User: The target is the hydrogenase nickel incorporation protein HypA/HybF from Streptosporangiales.

Target: MHELGLCDAIVDATVRRAGGRKVGSVRVRVGGHPVDPAVIDMGFRMAAAGTVAEDARVEVINEPLGVRCRSCGGRTAAQDAVDLLACRHCGGLDVEASRQESVVVESITFHPADEGGGR

Starting minibinder: NANVTGETEDPNGTLRMRMEVPLSPKLRFEMRSEMIIAEIALHADHLEAAIAAADKDNPEIAKQLGKVIQDLKDAIAEYKAQQ

Backbone model:
């Protein structure tokens, strides 16, 4: 599955930033790539086995196909073909599909119980 | 190293940031390809609805266009089944 390579990259970045701290949760925003949050959660758990992130919960915010309105500056996720034709917010017709792929970690929460005092 | 901006730490120890995960060229290509396929699928559904609405005016052309759209949808489904 394509998502396994993505999960490897997310785990590597998370573990590096954790600096040895036990990770409780991670929030990830995925832009431009439609991912199934359940597949990401499973793949993250598999990739994180044996690391400080092995017990982490993963929250995925999926923005697979963005639409930007040049008239009002609004941004939305395309949910049907009408969203590719007209802005949902202002009705303007100057809309453009965003294809910037990005994966961003927005938060990392740490386990205080397993840390036991920051060793 | 990942690019990190806007990092703060809550009183409870939660790190809040914008940390861009480094993506290999292969992974970036796969993500971009899937975005393009998703956009095409949305357009195919829209075109299919438009063809159905136009069927009264020129049923032979509507039938020919409907076949092209179905072939496109079948190709998309085959691509997804292989990936």
């Amino acid at each position: 599955m394509h998502e396994l390579g993505l999960c490897d990259a997310i785990v590597d970045a998370t573990v590096r930033r954790a600096g040895g701290r036990k990770v409780g949760s991670v929030r990830v925003r995925v832009g431009g790539h439609p991912v199934d949050p359940a597949v990401i959660d499973m793949g993250f758990r598999m990739a994180a086995a044996g690391t400080v992130a092995e017990d982490a919960r993963v929250e995925v915010i999926n923005e697979p196909l963005g639409v930007r309105c040049r008239s009002c500056g609004g941004r939305t996720a395309a949910q049907d073909a009408v969203d590719l034709l007209a802005c949902r917010h202002c009705g303007g017709l100057d809309v453009e599909a965003s294809r910037q792929e990005s994966v961003v970690v927005e938060s990392i929460t740490f386990h205080p119980a397993d840390e036991g005092g920051g060793r | 190293n990942a690019n990190v901006t806007g990092e703060t730490e809550d009183p409870n120890g939660t790190l809040r940031m914008r940390m861009e995960v480094p993506l290999s060229p292969k992974l970036r290509f796969e993500m971009r390809s899937e975005m393009i396929i998703a956009e095409i699928a949305l357009h195919a559904d829209h075109l299919e609805a438009a063809i159905a609405a136009a069927d009264k005016d020129n049923p032979e052309i509507a039938k020919q266009l409907g076949k092209v759209i179905q072939d496109l949808k079948d190709a998309i489904a085959e691509y997804k089944a292989q990936q």

Advisor: Every structure and binding outcome here is computed, not measured.

User: Does L15→R/L42→R/Q83→N hurt binding?

Advisor: Yes, it is predicted to hurt. Binder L15 lay against target R17 and F110, and binder L42 against target D80 and L84. The variant has no reliable placement, so I can only infer that arginine suits these leucine sites poorly.

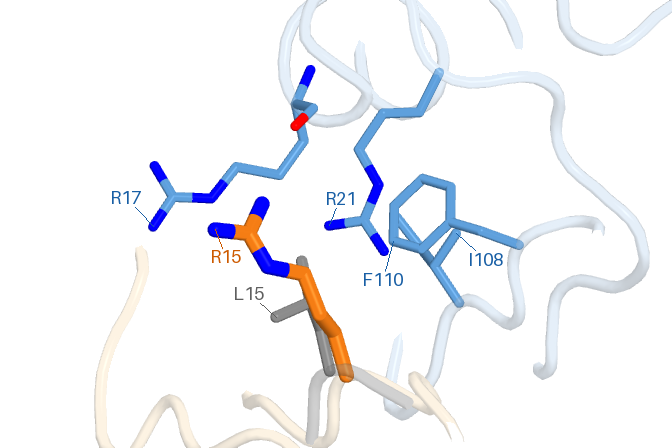
L15→R, with the old side chain gray, the new one orange, and target R17, R21, I108 and F110 blue. Only one of the repeated predictions is pictured each time, with dashes for its possible hydrogen bonds; the discussion ignores those that don't recur across predictions.

User: Tighter or looser after E20→H/V21→M/L23→I?

Advisor: Looser, in the prediction. Binder V21 nestled among target A9, I10 and A13 and paired its backbone with target V103. Methionine may be too long there, though the new contacts are uncertain.

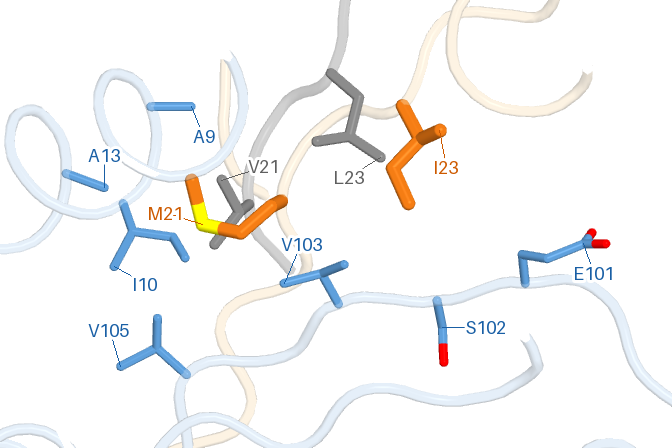
V21→M/L23→I near target A9, I10, A13 and V103.

User: Would E7→K/E34→M/I36→V hurt how the binder sticks?

Advisor: Yes, it is expected to. Binder E7 formed a salt bridge with target R17, E34 hydrogen-bonded to target H33, and I36 touched target R99. Losing the polar pairings may matter, but no dependable complex emerges.

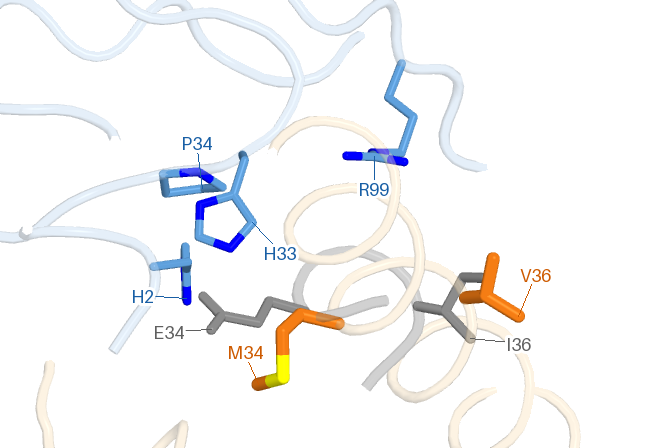
E34→M/I36→V near target H2, H33 and R99.

User: What is the net effect of V21→R/M35→Y/Q83→T?

Advisor: A large predicted loss. Arginine would bring charge into binder V21's nonpolar site, and tyrosine might crowd M35's place beside target G32, R99 and E101. Both are inferences, since the variant cannot be placed reliably.

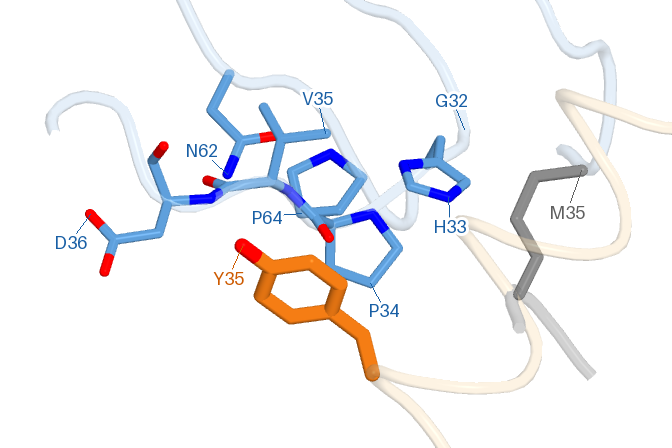
M35→Y overlaid on the earlier design's pose, near target G32, H33 and P34.

User: True or false: E7→Q/L27→E/E34→M weakens binding.

Advisor: True, it is modelled as much weaker. Binder L27 rested on target L6, an unlikely partner for glutamate, and the acids facing target R17 and H33 are gone again. The new arrangement is unresolved.

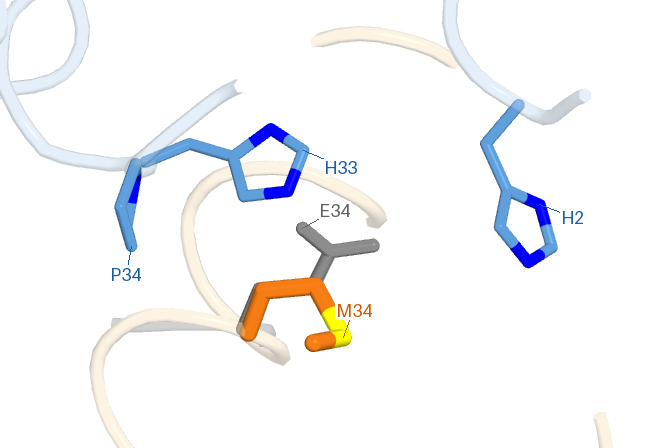
E34→M near target H2, H33 and P34.

User: Does A2→D/M19→L/D71→E raise, lower or preserve binding?

Advisor: It raises predicted binding and becomes the baseline. Binder L19 keeps methionine's contacts with target A13, R17 and V105, while positions 2 and 71 have no steady partner. Leucine may fill the site with less flexibility, but the contacts don't clearly explain the gain.

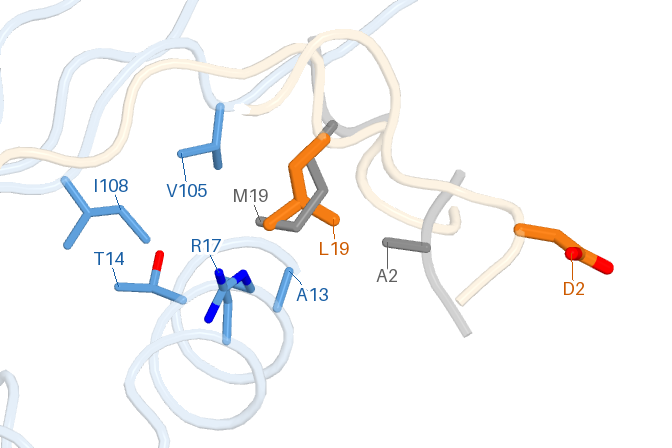
M19→L/A2→D with target A13, R17 and V105.

User: Does L15→K/I36→K/H43→M hurt binding?

Advisor: Yes, predicted binding falls. Binder K15 keeps the backbone bond to target I108 but brings positive charge near target R17 and R21, a likely repulsion. Binder positions 36 and 43 also lose their packing against target R99 and L85, respectively.

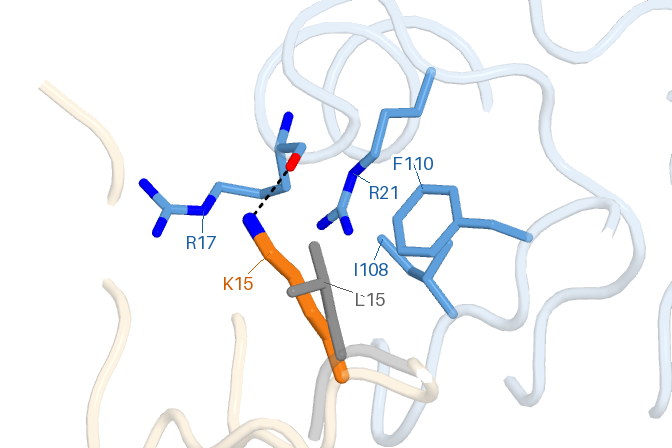
L15→K near target R17, R21, I108 and F110.

User: Tighter or looser after E7→Y/M31→R/E34→S?

Advisor: Much looser, as modelled. Binder Y7 loses the salt bridge to target R17, and S34 loses hydrogen bonds to target H2 and H33. Binder R31 gains a salt bridge to target E101, apparently too little to compensate.

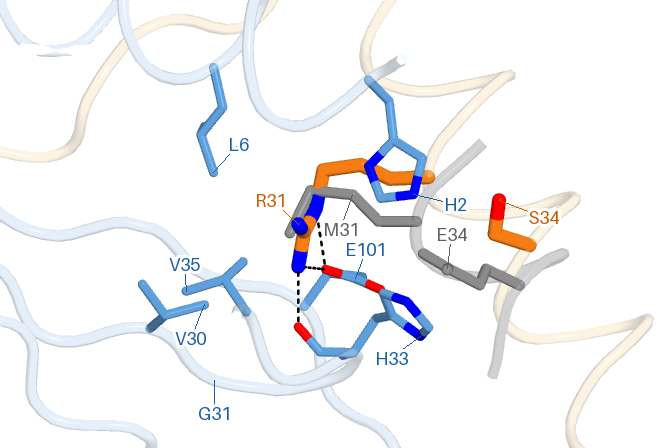
M31→R/E34→S near target H2, H33 and E101.

User: Would E7→K/E34→Y/E39→I hurt how it sticks?

Advisor: Yes, it is predicted to hurt badly. These binder glutamates engaged target R17, H2, H33 and R99. Removing them plausibly spoils the polar match, though there is no trustworthy structure to check.

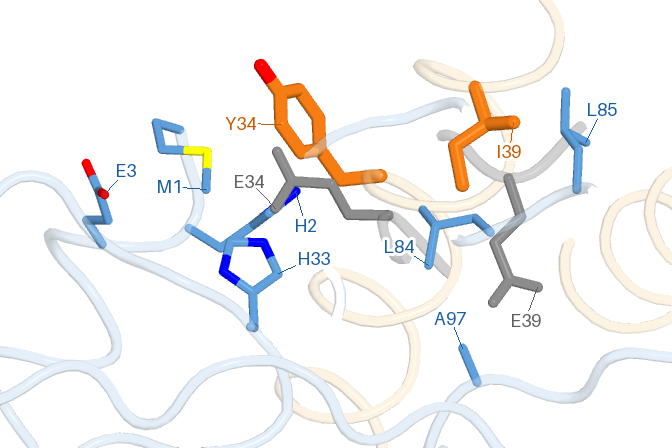
E34→Y/E39→I near target H2, H33, L84 and A97.

User: What is the net effect of R18→K/E39→L/H46→I?

Advisor: A net loss in computed binding. Binder L39 trades the salt bridge with target R99 for contact with target L65 and A97. Binder K18 still touches target V104, and I46 meets target A81 as well as L85. The lost bridge or the replaced histidine could be responsible.

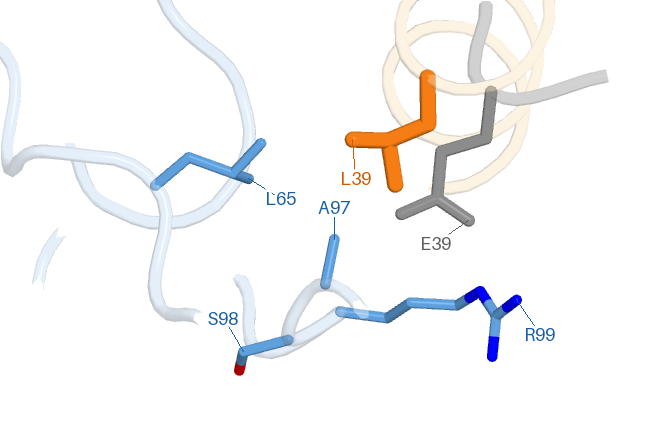
E39→L near target L65, A97 and R99.

User: True or false: R16→P/A54→S/N58→V weakens binding.

Advisor: False, it is predicted to bind far more strongly and becomes the baseline. Binder R16 sat near target R27, whereas P16 only grazes target E106 and S107. Neighbouring binder M17 gains contacts with target R17 and V105. Relief of repulsion is plausible, although S54 and V58, without steady target contacts, might help through the fold.

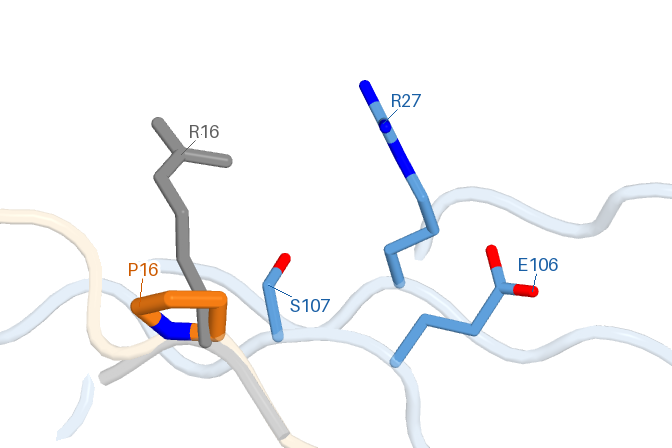
R16→P near target R27, E106 and S107.

User: Does L19→V/R28→D/R32→Y raise, lower or preserve binding?

Advisor: It lowers predicted binding. The shorter binder V19 no longer packs against target A13 and V105. Both arginine salt bridges to target E101 disappear, and binder D28 probably repels that glutamate.

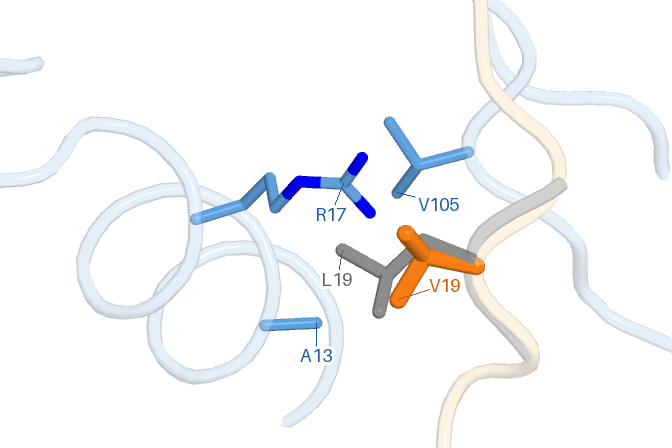
L19→V near target A13, R17 and V105.

User: Does V4→A/E39→L/E71→D hurt binding?

Advisor: No, computed binding is essentially unchanged, and the baseline stays. Binder L39 gives up its bridge to target R99, but position 71, which now also pairs with R99, keeps that link as aspartate and may cover the loss. Binder position 4 has no steady contact either way.

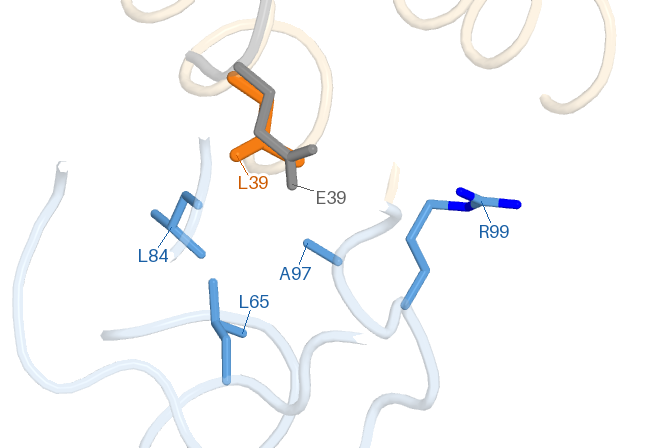
E39→L near target L65, L84, A97 and R99.

User: Tighter or looser after N1→D/P22→A/E60→D?

Advisor: Neither, really, in the prediction, so these changes are not kept. Binder position 1 has no steady partner, 22 only brushes target A9, and D60 eases away from target L93. These look like peripheral sites.

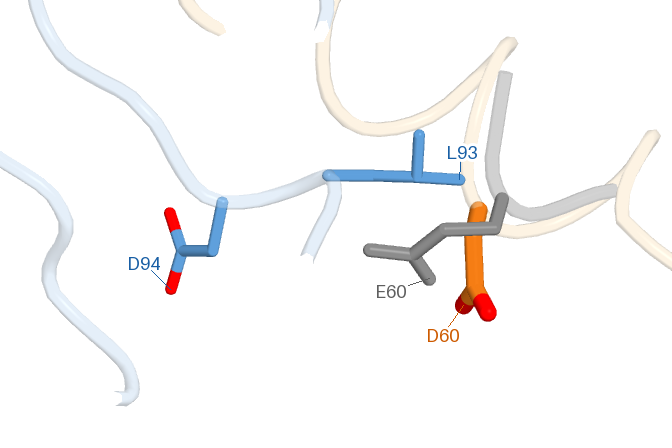
E60→D near target L93 and D94.

User: Would R18→K/E34→D/Q64→N hurt how it sticks?

Advisor: No real effect is expected, and the baseline stands. Binder D34 still touches target H2 and hydrogen-bonds to H33, so a shorter acid seems adequate. Binder N64 swaps packing for a hydrogen bond to target L93's backbone, while position 18 remains marginal.

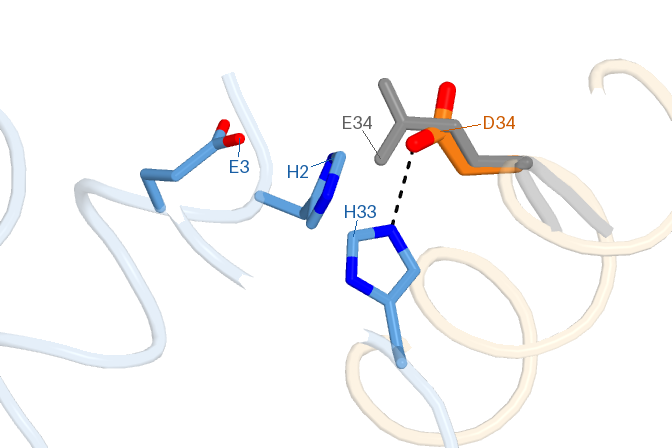
E34→D near target H2, E3 and H33.

User: What is the net effect of E39→P/L42→F/Q64→Y?

Advisor: A large predicted loss. Binder F42 loses leucine's contacts with target A81, L84 and L85, and P39 loses the bridge to target R99. Although P39 and Y64 now reach target L85, binder H43 and H46 leave it. Proline may distort this helix.

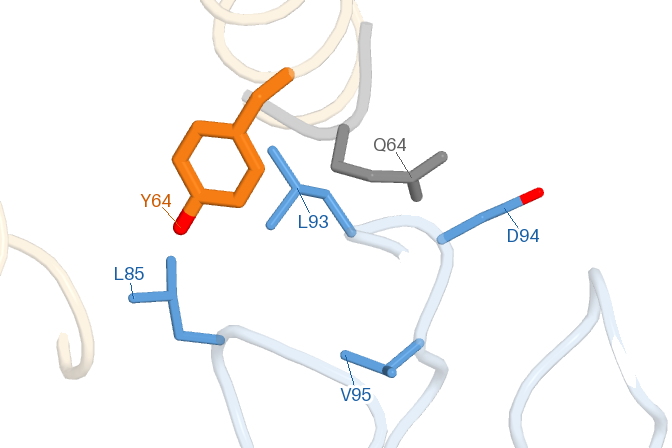
Q64→Y near target L85, L93 and D94.

User: True or false: L19→G/L27→Y/R32→Q weakens binding.

Advisor: True, it is modelled as far weaker. Binder G19 keeps the backbone bond to target V105 but has no side chain to fill the site. Binder Q32 loses the bridge to target E101, and Y27 retains target L6 but not G5. All three may contribute.

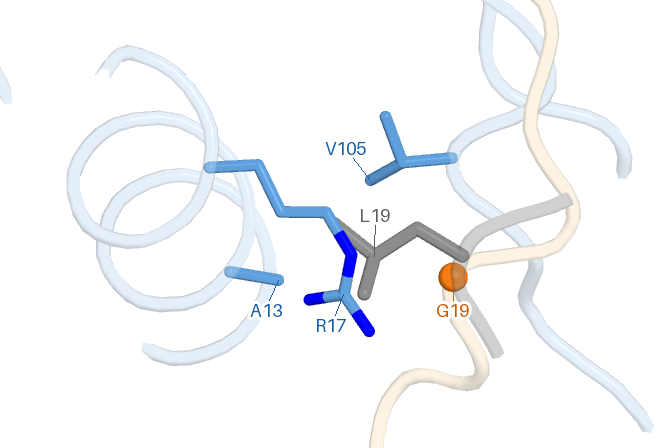
L19→G near target A13, R17 and V105.

User: Which design is best overall?

Advisor: The one carrying A2→D/R16→P/M19→L/A54→S/N58→V/D71→E, predicted to bind far better than the start.

Its sequence: NDNVTGETEDPNGTLPMRLEVPLSPKLRFEMRSEMIIAEIALHADHLEAAIAASDKDVPEIAKQLGKVIQELKDAIAEYKAQQ

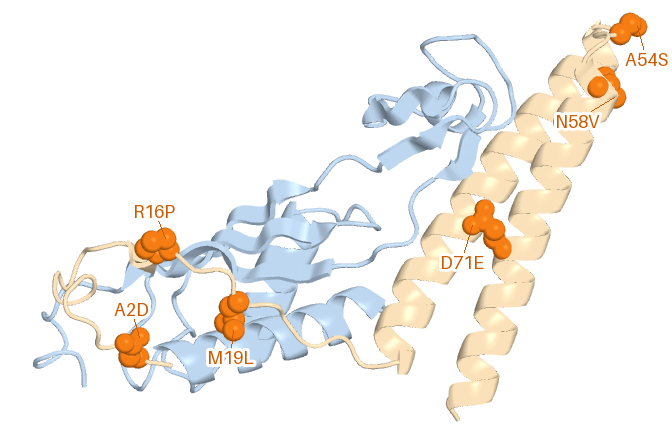
The final complex, with the target pale blue, the binder pale orange and the changed side chains as orange spheres.

User: What does this target want from a binder?

Advisor: The predictions favor an extended segment whose residues 15, 17, 19 and 21 pair backbones with target I108, E106, V105 and V103. Their side chains are nonpolar: leucine, methionine, leucine and valine. The best design also has uncharged proline at 16, where arginine faced target R27.

Along the binder's first helix, they favor L27 against target L6, R28 and R32 at target E101, an acid at 34 for target H2 and H33, and L42 on target A81, L84 and L85. Target R99 has acidic partners at binder 39 and 71, and one may suffice.

Because changes came in groups, these single-position preferences are inferences. The predictions argue against positive charge at binder 15 or 16, small residues at 19, long ones at 21, acids at 27 or 28, and proline within the first helix.